# Design review: a minibinder against a putative phosphoheptose isomerase

The target is a putative bacterial phosphoheptose isomerase.

Target sequence: MVKESTLKCVEDLIIRYPQMAECRDDLRAAVEAICESYRSGHKLIACGNGGSASDSEHIVGELMKGFLLKREIKGELAEKIRQHCGDDAQYLIDNLQGALPALSMVNQVALNTAFANDQAPDLSFAQQLLGMGDEGDVLLAISTSGNSTNVIYALEMAKVKGVKSIGLLGHSGGKIKVRGLADINICVPETETFKIQELHLPVYHMLCIAVENEFFGA

Starting binder: VSLDDLDLSSVDLDNLDEALVIPTEAGIGWRKRHPGSEGTPEYRELFAIIDRAFDLAAEAQELPPGSPERARKIREANELAIEAYERARSQ

Backbone model:
Amino acid sequence: MVKESTLKCVEDLIIRYPQMAECRDDLRAAVEAICESYRSGHKLIACGNGGSASDSEHIVGELMKGFLLKREIKGELAEKIRQHCGDDAQYLIDNLQGALPALSMVNQVALNTAFANDQAPDLSFAQQLLGMGDEGDVLLAISTSGNSTNVIYALEMAKVKGVKSIGLLGHSGGKIKVRGLADINICVPETETFKIQELHLPVYHMLCIAVENEFFGA
Amino acid sequence: VSLDDLDLSSVDLDNLDEALVIPTEAGIGWRKRHPGSEGTPEYRELFAIIDRAFDLAAEAQELPPGSPERARKIREANELAIEAYERARSQ
């Protein structure tokens, strides 16, 4: 169960973007899934192509450090830093920020180029889920068309590995939605690629704000 | 939404969004009525039509707005979308 203030982030998005009201239940489900994964000690894995690759990196950056909240280092973690880091401890405590574990599959340059050159270019994301996906993790799979082959294979591998999946998609949801490949589909109400990406941004900002609020907010 | 809800005579054959949404609704509705059917010839035939509609719509999006070829591909995608929906509804 997430806080009421965390779910209010979904309503705040809908106030700013009323066309997102049709996605309310899916937006709430996505927030709940990510929060449950983090509460259970797991991580978020993101992927996408082109502008959606940039979106996946942006999301990781918002999760791995403070976004709207300071996320101070305190308590047991601060004590361990003091115990192990000597004169550096206060600098680390003052300047690091609490992180929510996340990574983007687009950033594995050596693996991605090796698969493209030597193996199967459309399987790099699936290969990464095979190697690092754990039951309880969440895959955030971004595809404006819903038809991206390498994203589809990642979603299939997520099912094999027990990784829960969220599709961040366009209006139709494409092959991903029609085949039921993702557990949760956020299908923003736009059809043209750039307009879909424009709506993806406030959606994933909301996801990051909501998750930060759940773990670092009041 | 039920497969019985769409009035196919009202489909705007020049609308890109309908060319994508209609085949999705067809596939979702059909899978609801036939759970576990992924290995059957009926599944393969329907989803081949759906995939082709998606592919034509994707090809259209790579063409300049207003071009005759873009408009042709959108119309073809909508014709396949209607075919997929009718097949899903009938089965």

All structures and outcomes here are computed, with effects on binding inferred from predicted complexes and the scoring of their interfaces rather than measured.

## The first helix at Ser172

The first variant puts phenylalanine in place of the binder's Leu8 and isoleucine in place of its Thr24. Leu8 is a loop residue with no lasting target contact. Thr24, on the first helix, hydrogen-bonds to the backbone of the target's Ser172 and rests against Lys177 and Val178 (residues numbered above 100 are always the target's). The variant is predicted to bind more weakly than the starting design, which remains the reference. Phe8 finds no partner, while Ile24 lies against Ser172, Gly174, Lys177 and Val178 without the hydrogen bond. Binder Leu16 also leaves Thr191, and Asp17 leaves His171. Extra packing may be poor compensation for the threonine hydroxyl.

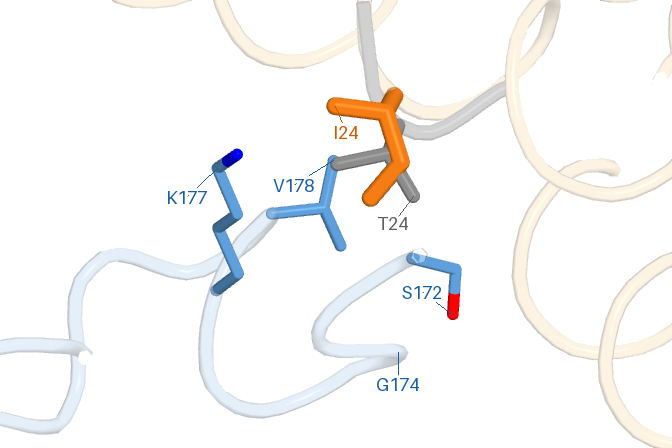
Isoleucine in place of Thr24 beside Ser172, Gly174, Lys177 and Val178, with the old side chain gray, the new one orange and target residues blue. In every panel, a dashed line is a polar contact in that particular model; the discussion ignores those that don't recur across predictions.

## The second helix at Gly174 and Lys175

Next come tyrosine in place of Leu16, which touches the target's Thr191 from the first helix, and arginine in place of Phe54, which covers Gly174, Lys175 and Val178 from the second. This variant is far inferior by the score. Its placement on the target is too uncertain to read contacts from. Arginine would bring positive charge onto a largely nonpolar patch beside Lys175, a plausible cause, though Tyr16 may contribute.

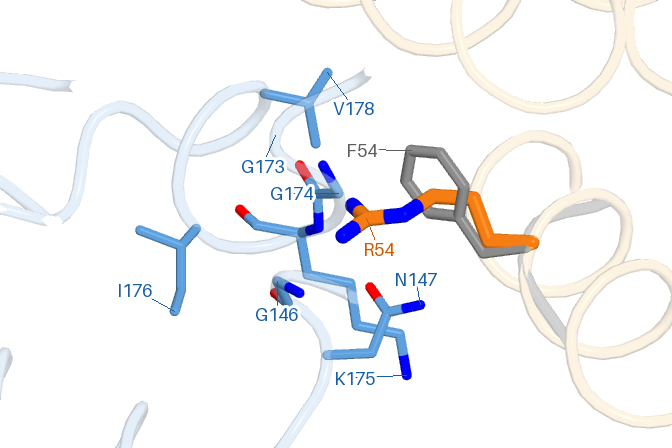
Arginine in place of Phe54, laid onto the reference pose near Asn147, Gly174, Lys175 and Val178.

Lysine in place of Phe54 is paired with tyrosine in place of Leu20, a first-helix residue that only grazes Ser172 and Thr191. Predicted binding is again much weaker, and no reliable complex emerges. The shared result with different partner edits suggests that position 54 tolerates positive charge poorly.

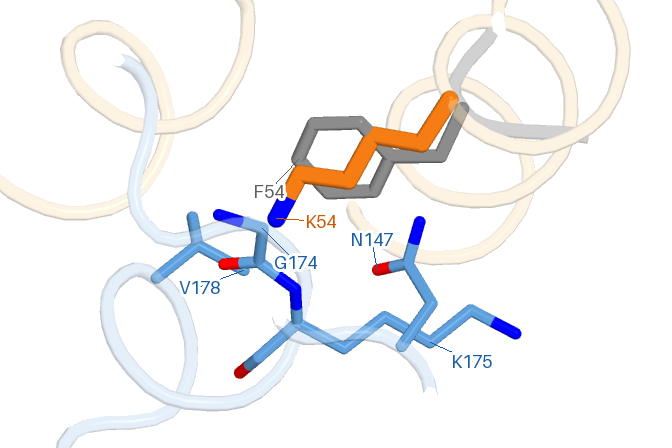
Lysine in place of Phe54, laid onto the reference pose near Asn147, Gly174, Lys175 and Val178.

The following variant has aspartate in place of both Val11, in a loop, and Ala58, on the second helix. Neither original residue holds a steady target contact. It is superior by the score and becomes the reference, with both edits carried forward. Asp58 hydrogen-bonds to the target's Asn147, while Asp11 stays unengaged. Binder Leu16 loses Thr191, and Asp51 loses its salt bridge to Arg179. A carboxylate suits the asparagine amide and offers the likeliest explanation, although the edits are not tested separately.

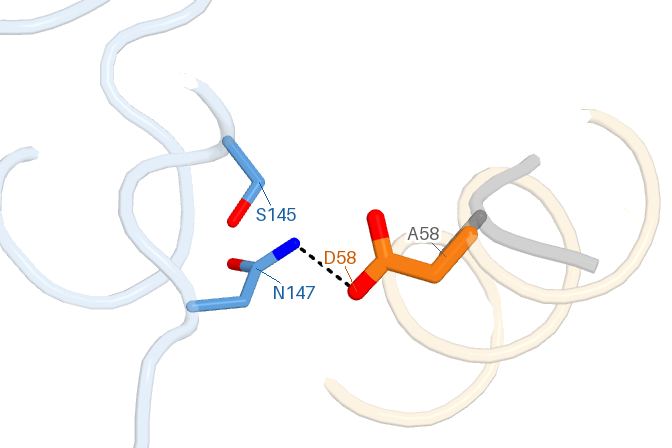
Aspartate in place of Ala58, with the target's Ser145 and Asn147.

Phenylalanine in place of Leu3, a loop residue without steady contacts, accompanies leucine in place of Phe54, whose ring now touches Asn147 as well as Gly174, Lys175 and Val178. The pair is predicted to weaken binding. Phe3 makes no lasting contact, and the smaller Leu54 keeps only Gly174 and Lys175. Binder Asp17 also packs less against His171 and Thr191, and Thr24 leaves Lys177. This looser first helix may matter, but neither edit can be singled out.

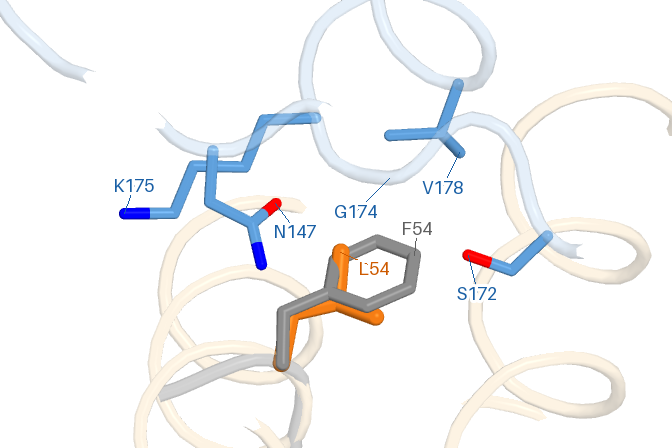
Leucine in place of Phe54, with the target's Asn147, Ser172, Gly174, Lys175 and Val178.

Leucine in place of Phe54 returns, now with histidine in place of Asp17, which hydrogen-bonds to His171 and lies against it and Thr191. Predicted binding is essentially unchanged, and the reference stays. His17 still leans on His171 but hydrogen-bonds to Thr191 instead. Leu54 again covers Gly174 and Lys175, and Thr24 again loses Lys177. Binder Leu13 and Leu16 pick up Glu192 and Thr191 respectively, so gains and losses may cancel.

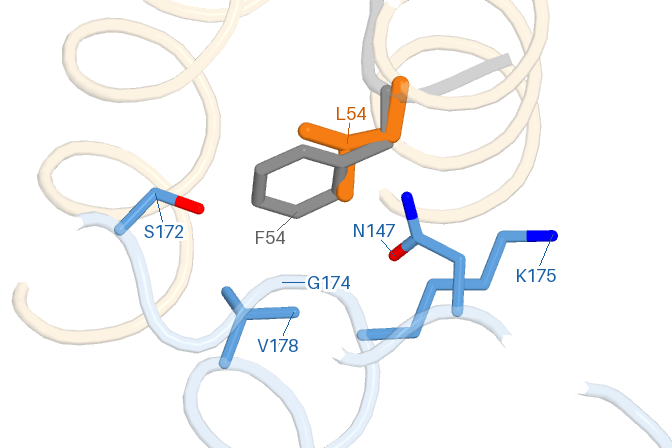
Leucine in place of Phe54 in the His17 variant, near Asn147, Ser172, Gly174, Lys175 and Val178.

Another variant places tryptophan in place of Phe54, over the Gly174 patch, and methionine in place of Gln61, which brushes Thr191 and Thr193 from the second helix. It is predicted to bind much more weakly and has no dependable binding position. The indole may be too broad to sit against the target's backbone here, though Met61 is not ruled out.

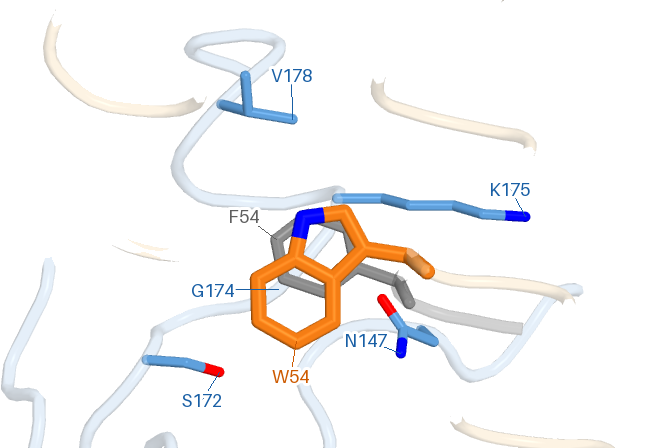
Tryptophan in place of Phe54, with the target's Asn147, Ser172, Gly174, Lys175 and Val178.

Tyrosine in place of Phe54 comes with methionine in place of Phe47, a second-helix residue resting on Val178 and Arg179. By the score, this variant is level with the reference and is not adopted. Tyr54 keeps the phenylalanine's contacts and adds a hydrogen bond to the Gly174 backbone. Met47 retains only Val178. At the target's Arg179, binder Asp51 regains its salt bridge while Arg31 loses contact. The added polar interactions may offset the reduced packing.

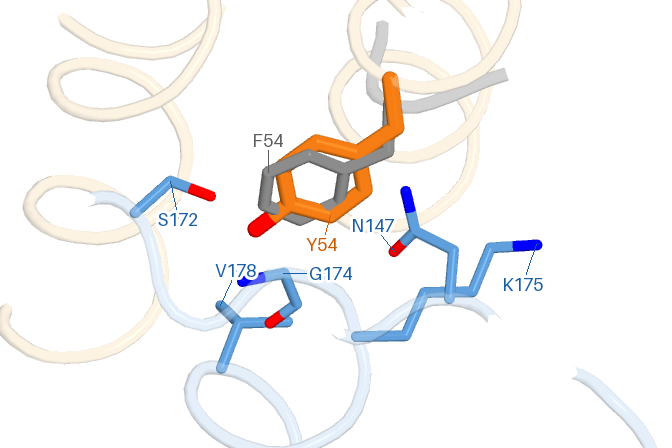
Tyrosine in place of Phe54, with the target's Asn147, Ser172, Gly174, Lys175 and Val178.

Two neighbors change together: isoleucine in place of Phe54, and glutamate in place of Asp55, which forms a salt bridge with Lys175. The result is far inferior by the score, and the model cannot settle on a complex. Glutamate preserves the charge, so shape is the likelier problem, either its extra length or isoleucine's branch close to the helix backbone.

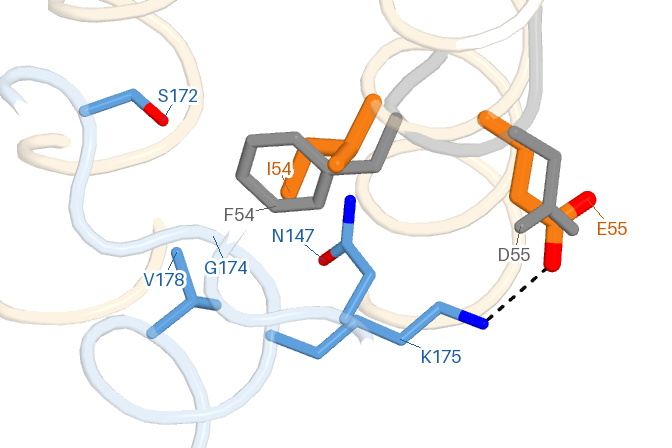
Isoleucine in place of Phe54 and glutamate in place of Asp55, near Asn147, Gly174, Lys175 and Val178.

Methionine in place of Pro23, a first-helix residue that just reaches Val178, is combined with leucine in place of Phe54 on the Gly174 patch. This variant is predicted to bind much more tightly and becomes the reference, adding both edits to Asp11 and Asp58. Met23 has no steady target contact, and Leu54 covers Gly174 and Lys175 as before. Binder Gln61 gains a hydrogen bond to the Thr193 backbone, while Thr24 loses Lys177. These contacts hardly explain so large a gain. Since Leu54 brings no net benefit in its other pairings, removing a proline may help by regularizing the first helix, perhaps in concert with the smaller side chain at 54.

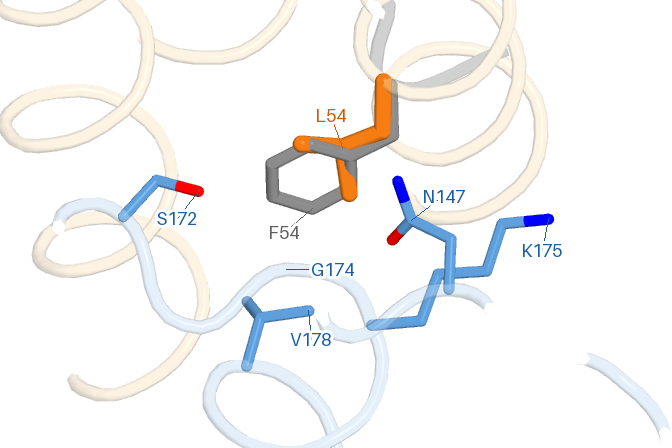
Leucine in place of Phe54 in the Met23 variant, near Asn147, Ser172, Gly174, Lys175 and Val178.

## Contacts around His171, Asn147 and Thr193

Glutamate in place of Asp17 and leucine in place of Asp58 alter the residues that hydrogen-bond to the target's His171 and Asn147, respectively. Together they are predicted to weaken binding sharply. Glu17 touches only Thr191, and Leu58 rests on Ser145. Both hydrogen bonds disappear, probably because glutamate has the wrong reach and leucine has no polar group to offer.

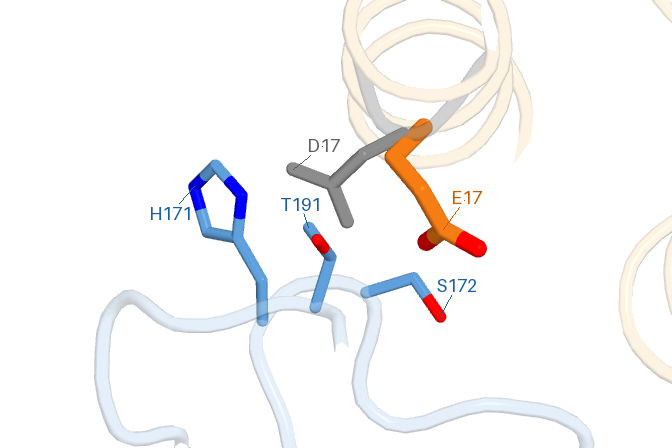
Glutamate in place of Asp17, with the target's His171, Ser172 and Thr191.

The next variant carries methionine in place of Thr24, which bonds to the Ser172 backbone and touches Val178, and glutamine in place of Asp51, which lies against Lys175 and in this reference pairs with Arg179. It is far inferior by the score. Met24 spreads over Ser172, Gly174 and Val178 without a hydrogen bond. Gln51 touches Lys175 and trades the Arg179 salt bridge for a neutral hydrogen bond. Binder Arg31 gains a bond to the Val178 backbone, but Asp17 lets go of His171 and Thr191. As with Ile24, a larger nonpolar residue may displace the first helix.

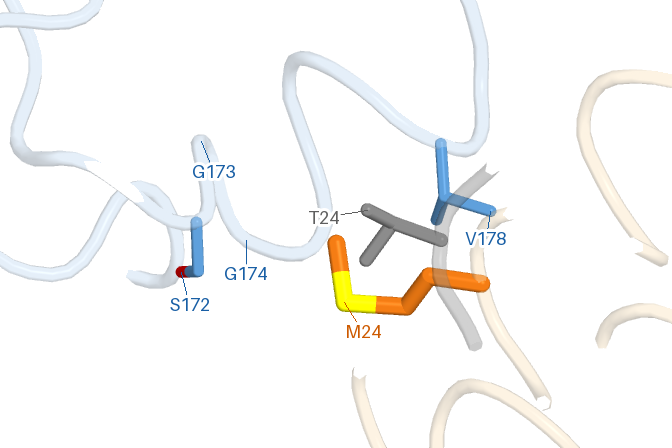
Methionine in place of Thr24, with the target's Ser172, Gly173, Gly174 and Val178.

Asparagine in place of Asp55, the salt-bridge partner of Lys175, joins methionine in place of Gln61, which now hydrogen-bonds to the side chain and backbone of Thr193. Predicted binding holds about steady, and the reference is kept. Asn55 hydrogen-bonds to Lys175, Met61 has no stable contact, and binder Leu13 reaches Glu192. Neither the charge at 55 nor the Thr193 bonds appear essential. This also points toward Trp54 as the trouble in the earlier Met61 variant.

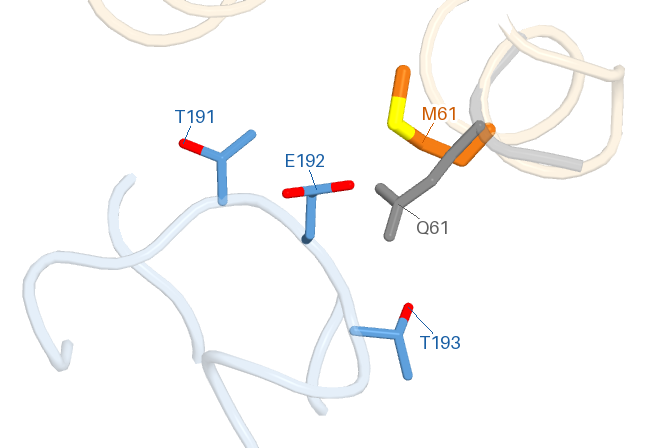
Methionine in place of Gln61, with the target's Thr191, Glu192 and Thr193.

Proline in place of Val21, which sits against His171 and Ser172 on the first helix, is tried with histidine in place of Gln61, the partner of Thr193. The variant is predicted to bind more weakly. Pro21 keeps valine's contacts, but binder Asp17 loses His171, and His61 merely skims Thr191 and Glu192. Because the Thr193 bonds seem dispensable, distortion of the helix by proline is the more likely cause.

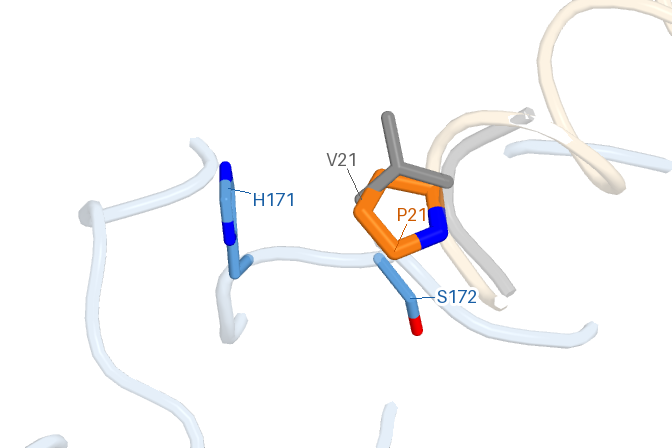
Proline in place of Val21, with the target's His171 and Ser172.

## Both helices along His171 to Arg179

Arginine in place of Glu25, a first-helix residue salt-bridged to Lys177, comes with isoleucine in place of Leu54, which covers Gly174 and Lys175. Binding is predicted to be much weaker. Arg25 finds no steady partner, and Ile54 keeps only Lys175. Binder Val21 leaves His171 and Ser172, and Thr24 loses its hydrogen bond, although Arg31 gains one to the Val178 backbone. Repulsion from Lys177 and a poor fit of isoleucine could both contribute.

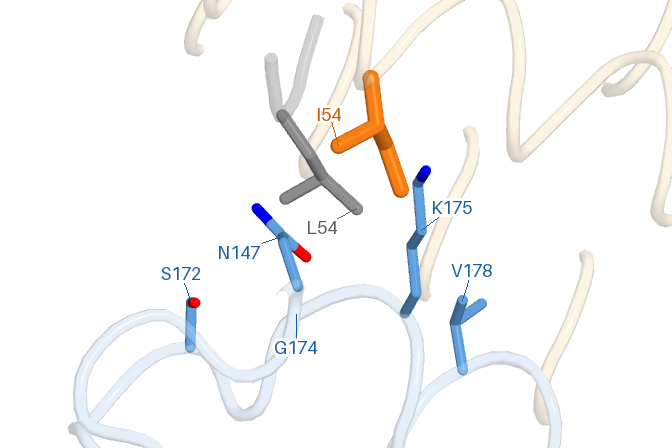
Isoleucine in place of Leu54, with the target's Asn147, Ser172, Gly174, Lys175 and Val178.

Tryptophan in place of Asp17, at His171 and Thr191, is paired with alanine in place of Tyr43, which lightly touches Arg179 from the second helix. By the score, the variant is far inferior. Trp17 contacts only Thr191, and Ala43 has no steady contact. Binder Gln61 loses its bond to the Thr193 backbone, while Arg31 bonds to that of Val178. Like glutamate, and unlike histidine, tryptophan gives up His171, which may account for the decline. Removing the tyrosine ring could also loosen the binder's fold.

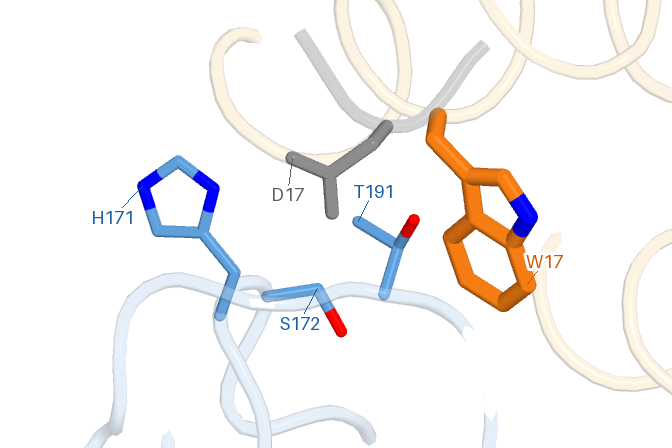
Tryptophan in place of Asp17, with the target's His171, Ser172 and Thr191.

Leucine in place of Phe47, which rests on Val178 and Arg179, accompanies lysine in place of Asp51, which touches Lys175 and pairs with Arg179. The edits are predicted to weaken binding greatly, leaving no trustworthy arrangement to inspect. A lysine between two positive target residues is the likelier cause, given that Phe47 gives way to methionine without net loss in the Tyr54 variant.

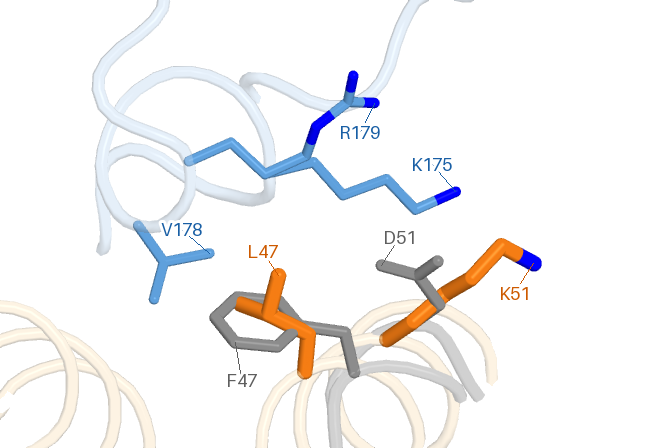
Leucine in place of Phe47 and lysine in place of Asp51, near Lys175, Val178 and Arg179.

## What the target favors

The best design has aspartate in place of Val11 and Ala58, methionine in place of Pro23, and leucine in place of Phe54. It is far superior to the start by the score, and its interface is predicted with confidence.

Final binder: VSLDDLDLSSDDLDNLDEALVIMTEAGIGWRKRHPGSEGTPEYRELFAIIDRALDLADEAQELPPGSPERARKIREANELAIEAYERARSQ

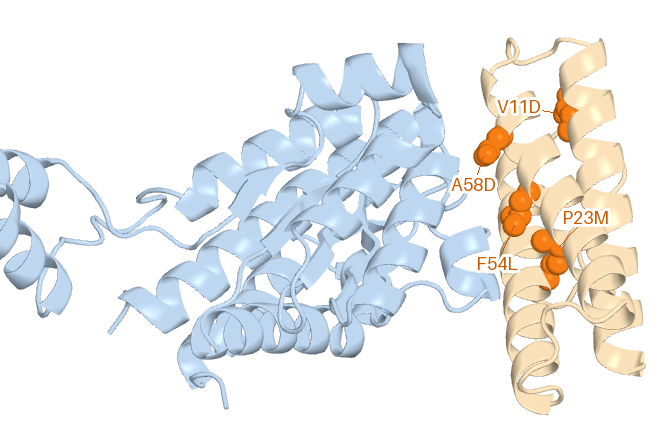
The final complex, with the target pale blue, the binder pale orange and side chains that differ from the start as orange spheres.

The predictions favor a nonpolar center bordered by acidic and polar groups, although paired edits make each assignment an inference. Binder Ile28, Phe47 and Ile50 gather around the target's Val178. Position 54 covers Gly174 and Lys175, preferably with leucine alongside Met23, though phenylalanine and tyrosine also fit.

On the first helix, the models favor keeping Asp17 and Val21 against His171, with histidine a possible alternative at 17, and the small Thr24 bonded to the Ser172 backbone. Glu25, Asp51 and Asp55 complement the target's Lys177, Arg179 and Lys175 respectively, and Asp58 supplies a partner for Asn147. Position 55 appears to accept asparagine, and Gln61 seems replaceable.

The predictions argue against positive charge at binder positions 25, 51 and 54, tryptophan or isoleucine at 54, larger nonpolar residues at 24 and 58, glutamate or tryptophan at 17, and proline at 21 or 23.